The only aromatic residue at this site was a histidine, set in a loop near a β-strand and a helix of the target, a small RNA 2'-O-methyltransferase from Alphaproteobacteria. An 86-residue minibinder lay across all three. None of these binders was made or tested, so every structure and binding effect is a prediction.

Target sequence: MTTALHDARLRAVCAAVQDTGARTLLDLGCGAGDLLLRLARVPQFTRLTGIDIDLASLRQAQARLADLPAEARAKVQLAQASMTAAHAKLRGYDCACLVETIEHLPLADLNRLERALFADMRPGHVIVTTPNAEFNPVLGVPAHRFRHPGHHFEWDRTRFQGWAEGVAARHGYSIRRHDIGETHPALGGASQMAVFARLG

Starting binder: MKYKVRIPGVDLEVTRTKKSDEEEDETTLDVRDAETGEYLLTIRVYKAKDNPENPVTIFLVEAEDPEDRFIAAEIIGQFKIIEEEE

Predicted starting complex, target first:
Amino acid sequence: MTTALHDARLRAVCAAVQDTGARTLLDLGCGAGDLLLRLARVPQFTRLTGIDIDLASLRQAQARLADLPAEARAKVQLAQASMTAAHAKLRGYDCACLVETIEHLPLADLNRLERALFADMRPGHVIVTTPNAEFNPVLGVPAHRFRHPGHHFEWDRTRFQGWAEGVAARHGYSIRRHDIGETHPALGGASQMAVFARLG
Amino acid sequence: MKYKVRIPGVDLEVTRTKKSDEEEDETTLDVRDAETGEYLLTIRVYKAKDNPENPVTIFLVEAEDPEDRFIAAEIIGQFKIIEEEE
Repeated sequence: MTTALHDARLRAVCAAVQDTGARTLLDLGCGAGDLLLRLARVPQFTRLTGIDIDLASLRQAQARLADLPAEARAKVQLAQASMTAAHAKLRGYDCACLVETIEHLPLADLNRLERALFADMRPGHVIVTTPNAEFNPVLGVPAHRFRHPGHHFEWDRTRFQGWAEGVAARHGYSIRRHDIGETHPALGGASQMAVFARLG
Repeated sequence: MKYKVRIPGVDLEVTRTKKSDEEEDETTLDVRDAETGEYLLTIRVYKAKDNPENPVTIFLVEAEDPEDRFIAAEIIGQFKIIEEEE
């Protein structure tokens, strides 16, 4: 089941990826394949690779791919891997996505992810979504809690922007931030998205 | 090597073959119905060697029927168990 917010996230990511013109894509932390299933039917893409460390998630993704038409299925490849490590097979993709993924990492692992993704994999575009902590009161989340017990952090818009700008400057990317979901005039949306584009 | 794998509704015989070069290990899983010997599907598993502490393991499923592709999903979920039974 996909919540309305998760559906909004997937729609925003799908639109952003298509706007890049990417033909090949890494879905880092692909889970049960929600994004992969949407993109597989889009003619623009020739290769979609879903990466997850959890075999139970990859089992679910594979089962959901089983009923896709042959053309869509042929695009999709699943791999068990850590997104925080360098690997030759993950280089050369046009775009990589981190959909609601970074907040599940301890900060030390976020630094490893930065190097692996922006220095080693170096896709032409990177799309990152994460919760907007400013929206938590609208969702009824108490001030002392995160939305999910597995989150190591939840950032407000200023903190996410600063992180994204730092990463972009260190690795030669440009960056734009967007709100995801229905926006509140003062608080933004329930999630936020950064779109990185490689300079050169 | 041959292994018996049980999943709901079917007993399977999996024949595992490995080959290796400098860049990767390739494991082929030939999956058959354990009672009839009927071929059902192949799973090819590629494990890259360039970062042994953090390998990338790619799964490719070769099956014509959706039911066989669902079987492949269950085998992928159990892959660590199958790999360890050596």

## Candidate 1: Ile58Tyr

Engineered into the starting design, Ile58Tyr tightened predicted binding. This position lay on the binder strand that paired with the target's strand. Isoleucine packed against target Gln77 and Ala79, while tyrosine kept both and also reached Lys89. The larger ring probably covered more of this surface, and the change was carried forward.

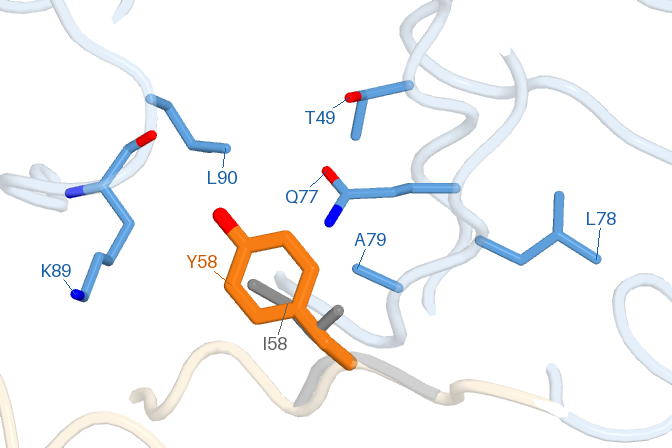
Ile58Tyr near target Gln77, Ala79 and Lys89, with the old side chain gray, the new one orange and target residues blue. Each close-up shows one of several predicted models, with close polar atoms joined by dashes; some don't hold up in repeat predictions, and the text doesn't count them.

## Candidate 2: Val56Ile

With Val56Ile, the computed verdict was essentially no change. On the same binder strand, valine lay against target Ala81 and His87, and isoleucine added Ala79 and Leu90. Binder Asp50 slipped away from His87, which may have offset the extra packing. Valine stayed.

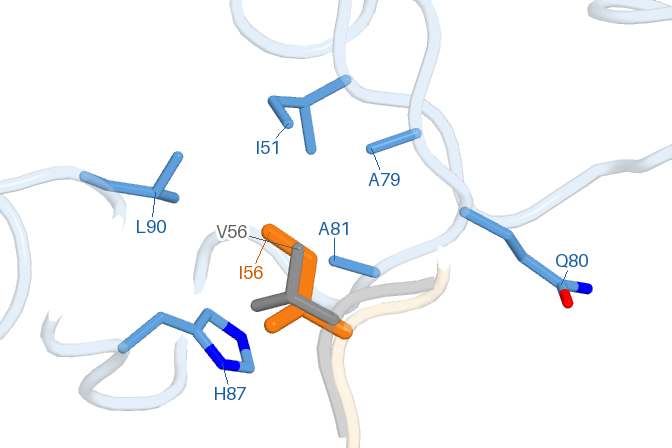
Val56Ile with target Ala79, Ala81, His87 and Leu90.

## Candidate 3: Tyr58Lys

Predicted binding after Tyr58Lys was much weaker. Where the ring had rested on target Gln77, Ala79 and Lys89, lysine only grazed the strand. Binder Arg69 also lost target Ala66, and binder Asp50 lost His87. A flexible, charged chain was probably a poor substitute for hydrophobic bulk, especially near the target's own Lys89.

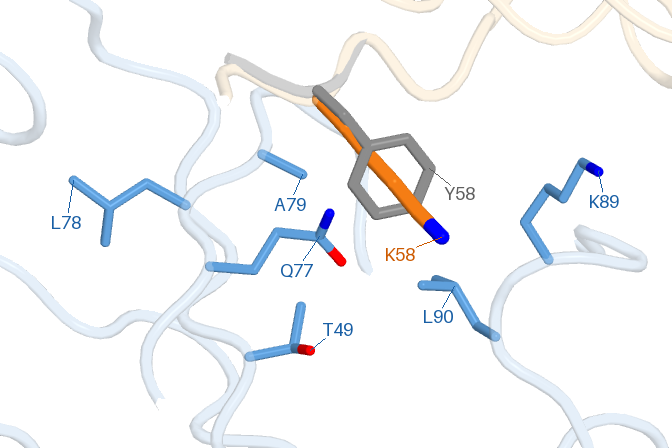
Tyr58Lys with target Gln77, Leu78, Ala79 and Lys89.

## Candidate 4: Arg69Asp and Ala73Ser

For the Arg69Asp and Ala73Ser variant, the modelled interface bound worse. Both positions lay on the binder's helix. Aspartate turned a like-charge encounter with target Arg73 into a salt bridge and hydrogen-bonded to Gln62, but gave up arginine's hydrogen bond to the Ala66 backbone. Serine kept alanine's neighbours, target Arg59, Gln62 and Ala63. The lost bond or a crowded hydroxyl could have outweighed the better charge match.

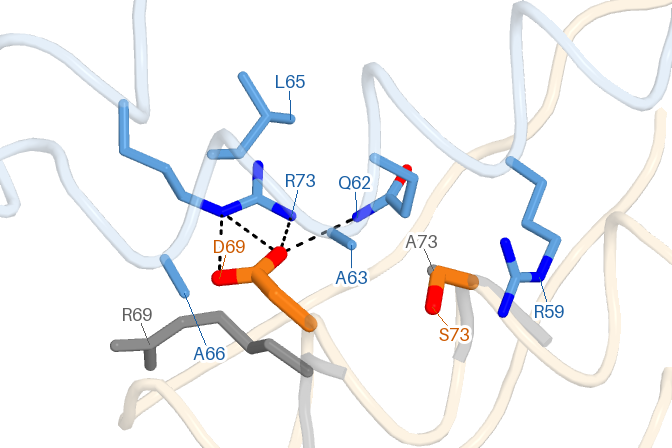
Arg69Asp and Ala73Ser with target Arg59, Gln62, Ala63, Ala66 and Arg73.

## Candidate 5: Ala73Asp

When Ala73Asp was introduced into the best design so far, predicted binding was greatly weakened. Alanine had nestled against target Arg59, Gln62 and Ala63, whereas the variant could not be placed reliably. Despite the nearby arginine, this spot between the helices was probably too snug for a carboxylate, which is costly to strip of water.

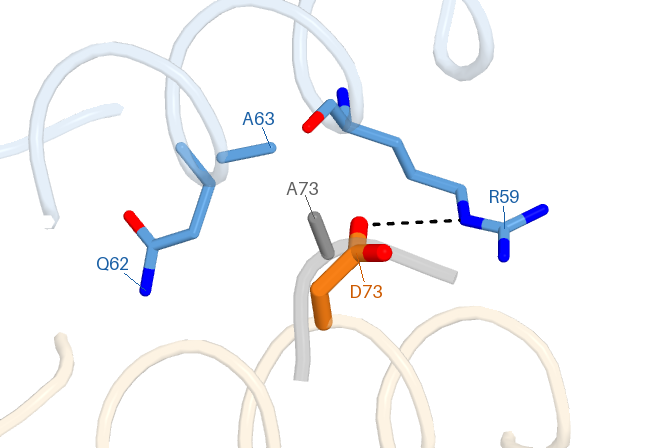
Ala73Asp with target Arg59, Gln62 and Ala63.

## Candidate 6: Val56Leu and Thr57Arg

The Val56Leu and Thr57Arg substitutions enhanced predicted affinity. Leucine extended valine's packing on target Ala81 and His87 to Ala79 and Leu90. Arginine preserved threonine's backbone pairing with target Gln80 and added a further hydrogen bond to it, although binder Ala48 and Asp50 lost some packing.

Isoleucine had reached the same residues as leucine without a gain, so either leucine's shape or the arginine could have mattered. Both changes were kept.

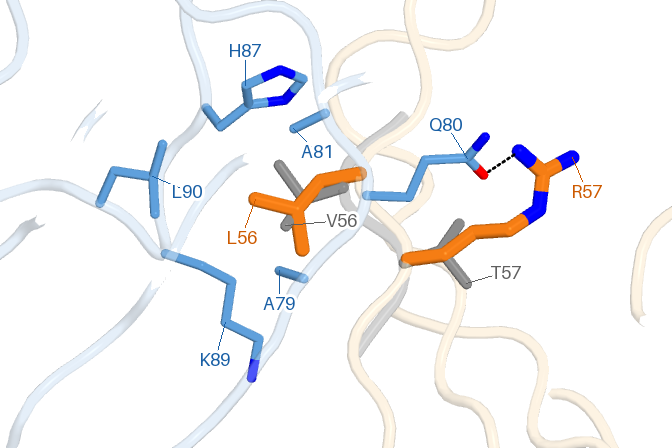
Val56Leu and Thr57Arg with target Ala79, Gln80, Ala81, His87 and Leu90.

## Candidate 7: Phe70Asp and Glu74Ser

Engineered into the best design so far, Phe70Asp and Glu74Ser loosened predicted binding. Phenylalanine on the binder's helix had covered target Ala63, Ala66 and Asp67. Aspartate abandoned that packing and put a negative charge beside Asp67, while serine lost glutamate's salt bridge to target Arg59. Both changes plausibly worsened the electrostatics, but their effects could not be separated.

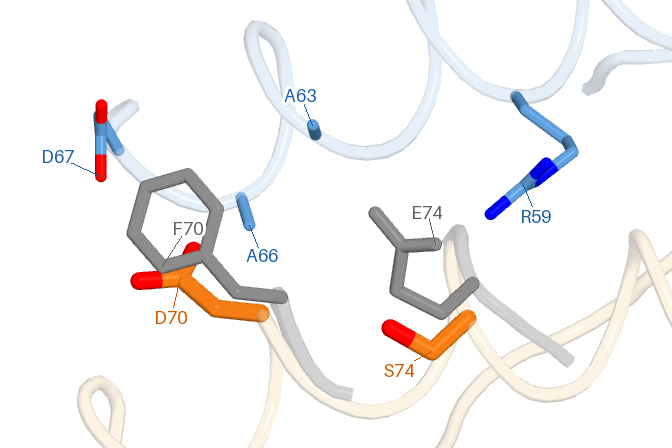
Phe70Asp and Glu74Ser with target Arg59, Ala63, Ala66 and Asp67.

## Candidate 8: Phe59Leu

With Phe59Leu, the computed verdict was severe impairment. The binder strand kept its backbone hydrogen bond to target Leu78, but the side chain traded target Leu55 for Leu58. Hydrogen bonds from binder Asn54 to target His87 and from binder Arg69 to target Ala66 also vanished. Being hydrophobic was apparently insufficient here, and the ring's size or flat shape probably helped seat the binder.

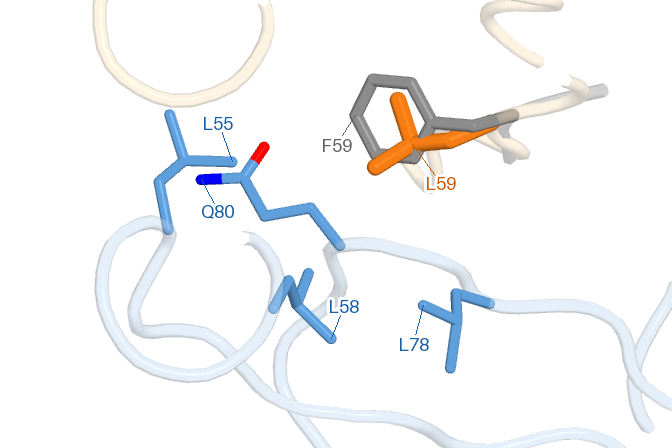
Phe59Leu with target Leu55, Leu58 and Leu78.

## Candidate 9: Pro55Asp and Ile76Val

Predicted binding after Pro55Asp and Ile76Val was far weaker, with no dependable model of the complex. The binder's loop proline had only brushed target Gln80, Ala81 and His87, while its helical isoleucine had packed on Gln62. Losing proline may have loosened the loop leading into the pairing strand, or valine may have left a gap.

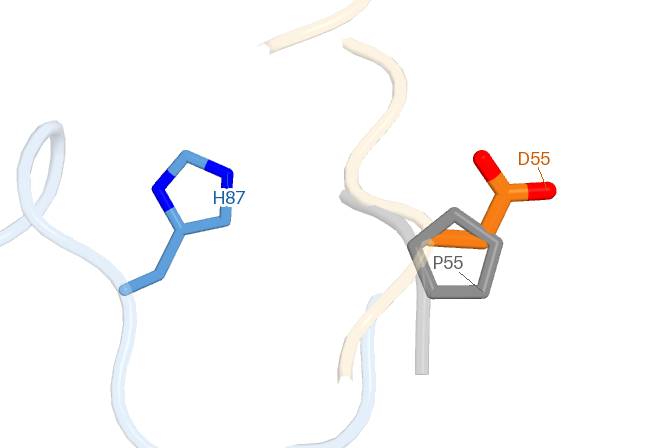
Pro55Asp with target His87.

## Candidate 10: Glu24Asp

For the Glu24Asp variant, the modelled interface bound about as well as before. From another binder strand, the shorter acid still formed a salt bridge with target Lys89, though it no longer packed against it. Charge seemed to matter more than length, perhaps because lysine can flex to meet its partner. Glutamate was retained.

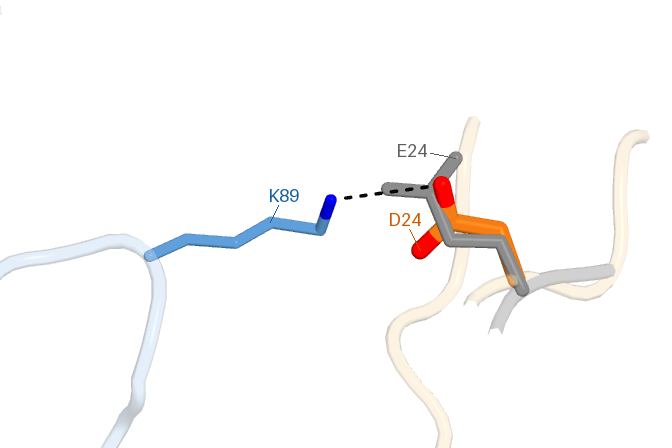
Glu24Asp with target Lys89.

## Candidate 11: Asp50Ser and Ile76His

When Asp50Ser and Ile76His were introduced, predicted binding was sharply weakened, and no convincing pose emerged. Aspartate in the binder's loop had hydrogen-bonded to the backbone of target Ala88, and isoleucine had rested on Gln62. Serine may have been too short, or histidine too polar and differently shaped. Position 76 had now figured in both poorly placed double variants, but always with a partner change.

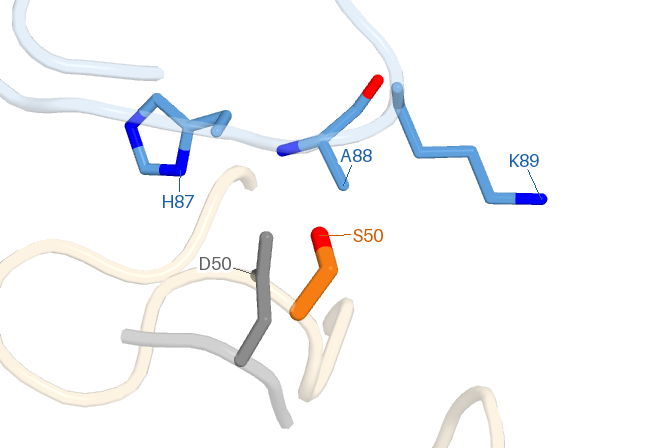
Asp50Ser laid onto the earlier design's pose, with target His87, Ala88 and Lys89.

## Candidate 12: Arg69Trp and Glu74Leu

The Arg69Trp and Glu74Leu substitutions reduced predicted affinity. Tryptophan spread over target Gln62, Leu65, Ala66 and Arg73, but lacked arginine's hydrogen bond to the Ala66 backbone. Leucine hardly met target Arg59, so glutamate's salt bridge was gone too. Broader packing apparently could not repay the lost polar interactions.

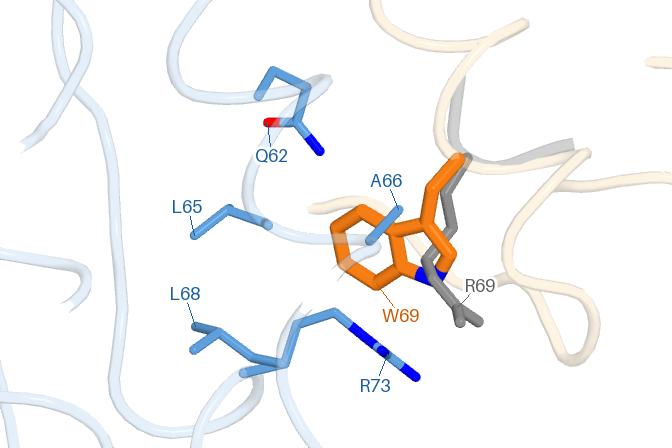
Arg69Trp with target Gln62, Leu65, Ala66 and Arg73.

## Candidate 13: Ile76Pro

Engineered into the best design so far, Ile76Pro drastically loosened predicted binding. Isoleucine had packed on target Gln62, and the proline variant had no trustworthy pose. Proline lacks the backbone NH that a helix needs, so it probably distorted the binder's helix. That would not explain the valine and histidine variants, though all three gave up isoleucine's fit.

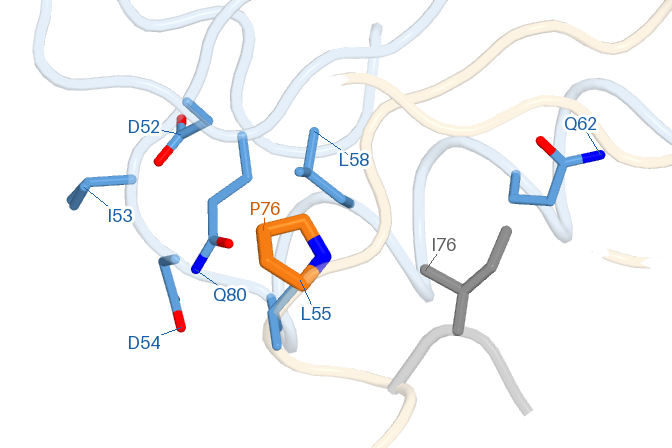
Ile76Pro laid onto the earlier design's pose, with target Leu55, Leu58 and Gln62.

## Candidate 14: Glu24Ile and Arg69Ala

With Glu24Ile and Arg69Ala, the computed verdict was impairment. Isoleucine could not form glutamate's salt bridge and scarcely reached target Lys89. Alanine still touched target Ala66, but lost arginine's hydrogen bond there and its packing on target Arg73. Relieving the like-charge encounter apparently did not compensate, although either change could have caused the drop.

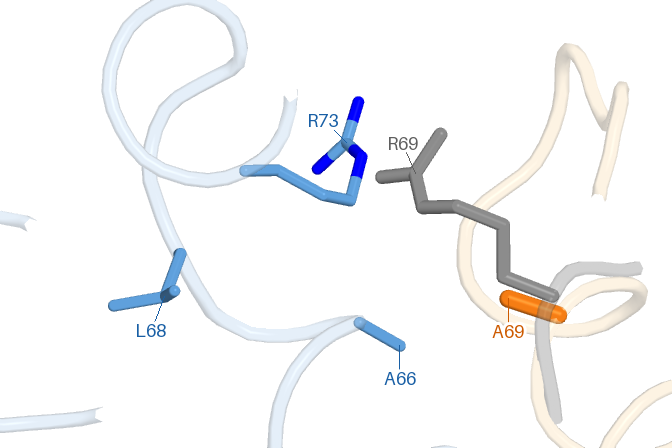
Arg69Ala with target Ala66, Leu68 and Arg73.

## Candidate 15: Phe70Lys

Predicted binding after Phe70Lys was stronger. Lysine gave up the ring's packing on target Ala63, kept Ala66 and formed a salt bridge with Asp67. Nearby, binder Arg69 gained hydrogen bonds to target Gln62 and the Leu68 backbone, and binder Ile76 reached target Leu58.

Lysine probably suited this spot by offering both a hydrocarbon stem and a complementary charge, consistent with the poorer showing of the pair containing Phe70Asp. It was carried forward.

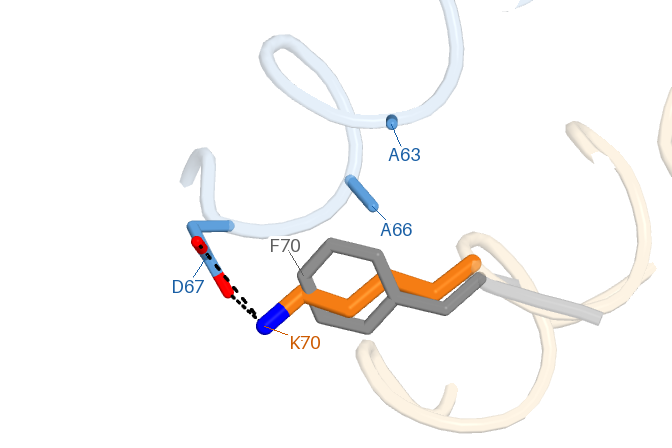
Phe70Lys with target Ala63, Ala66 and Asp67.

## Candidate 16: Lys80Glu

For the Lys80Glu variant, the modelled interface bound no differently to speak of. Both side chains on the binder's helix only skimmed target Leu55, so the charge reversal probably lay too far out to matter. Lysine stayed.

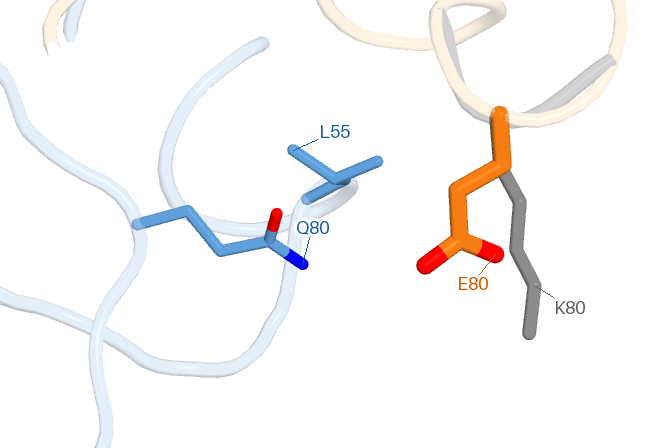
Lys80Glu with target Leu55 and Gln80.

## What the predictions favored

Candidate 15 was the best overall, carrying Val56Leu, Thr57Arg, Ile58Tyr and Phe70Lys. Its interface was confidently modelled, and its predicted binding was far better than the starting design's.

Final binder: MKYKVRIPGVDLEVTRTKKSDEEEDETTLDVRDAETGEYLLTIRVYKAKDNPENPLRYFLVEAEDPEDRKIAAEIIGQFKIIEEEE

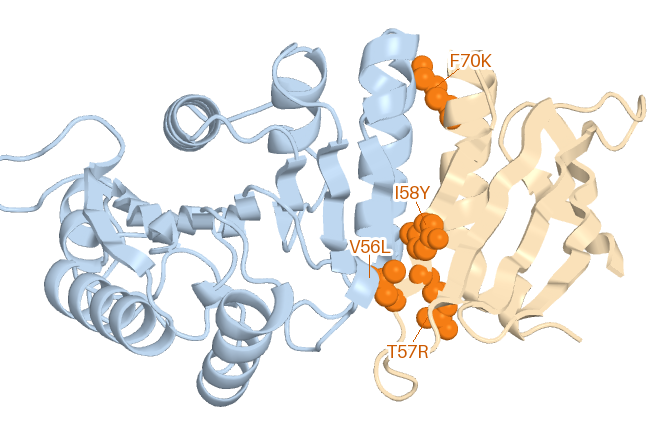
The final complex, with the target pale blue, the binder pale orange and side chains that differ from the start as orange spheres.

The predictions favored a binder strand paired with target Leu78 and Gln80, with aromatics at binder positions 58 and 59. Tyrosine covered target Gln77 and Ala79, though its Lys89 contact did not persist in the final model, and phenylalanine met Leu55. Binder Leu56 and Arg57 helped as a pair, packing beside target His87 and hydrogen-bonding to Gln80, respectively.

Along the binder's helix, the models preferred a small alanine at 73, a positive charge at 70 facing target Asp67, and isoleucine at 76. Evidence from paired changes also supported keeping binder Arg69 for its bonds to the target backbone, Glu74 opposite target Arg59, and an acid at 24 opposite target Lys89.

The clearest things to avoid in the binder were lysine at 58, leucine at 59, aspartate at 73 and proline at 76, each of which alone caused a large predicted loss.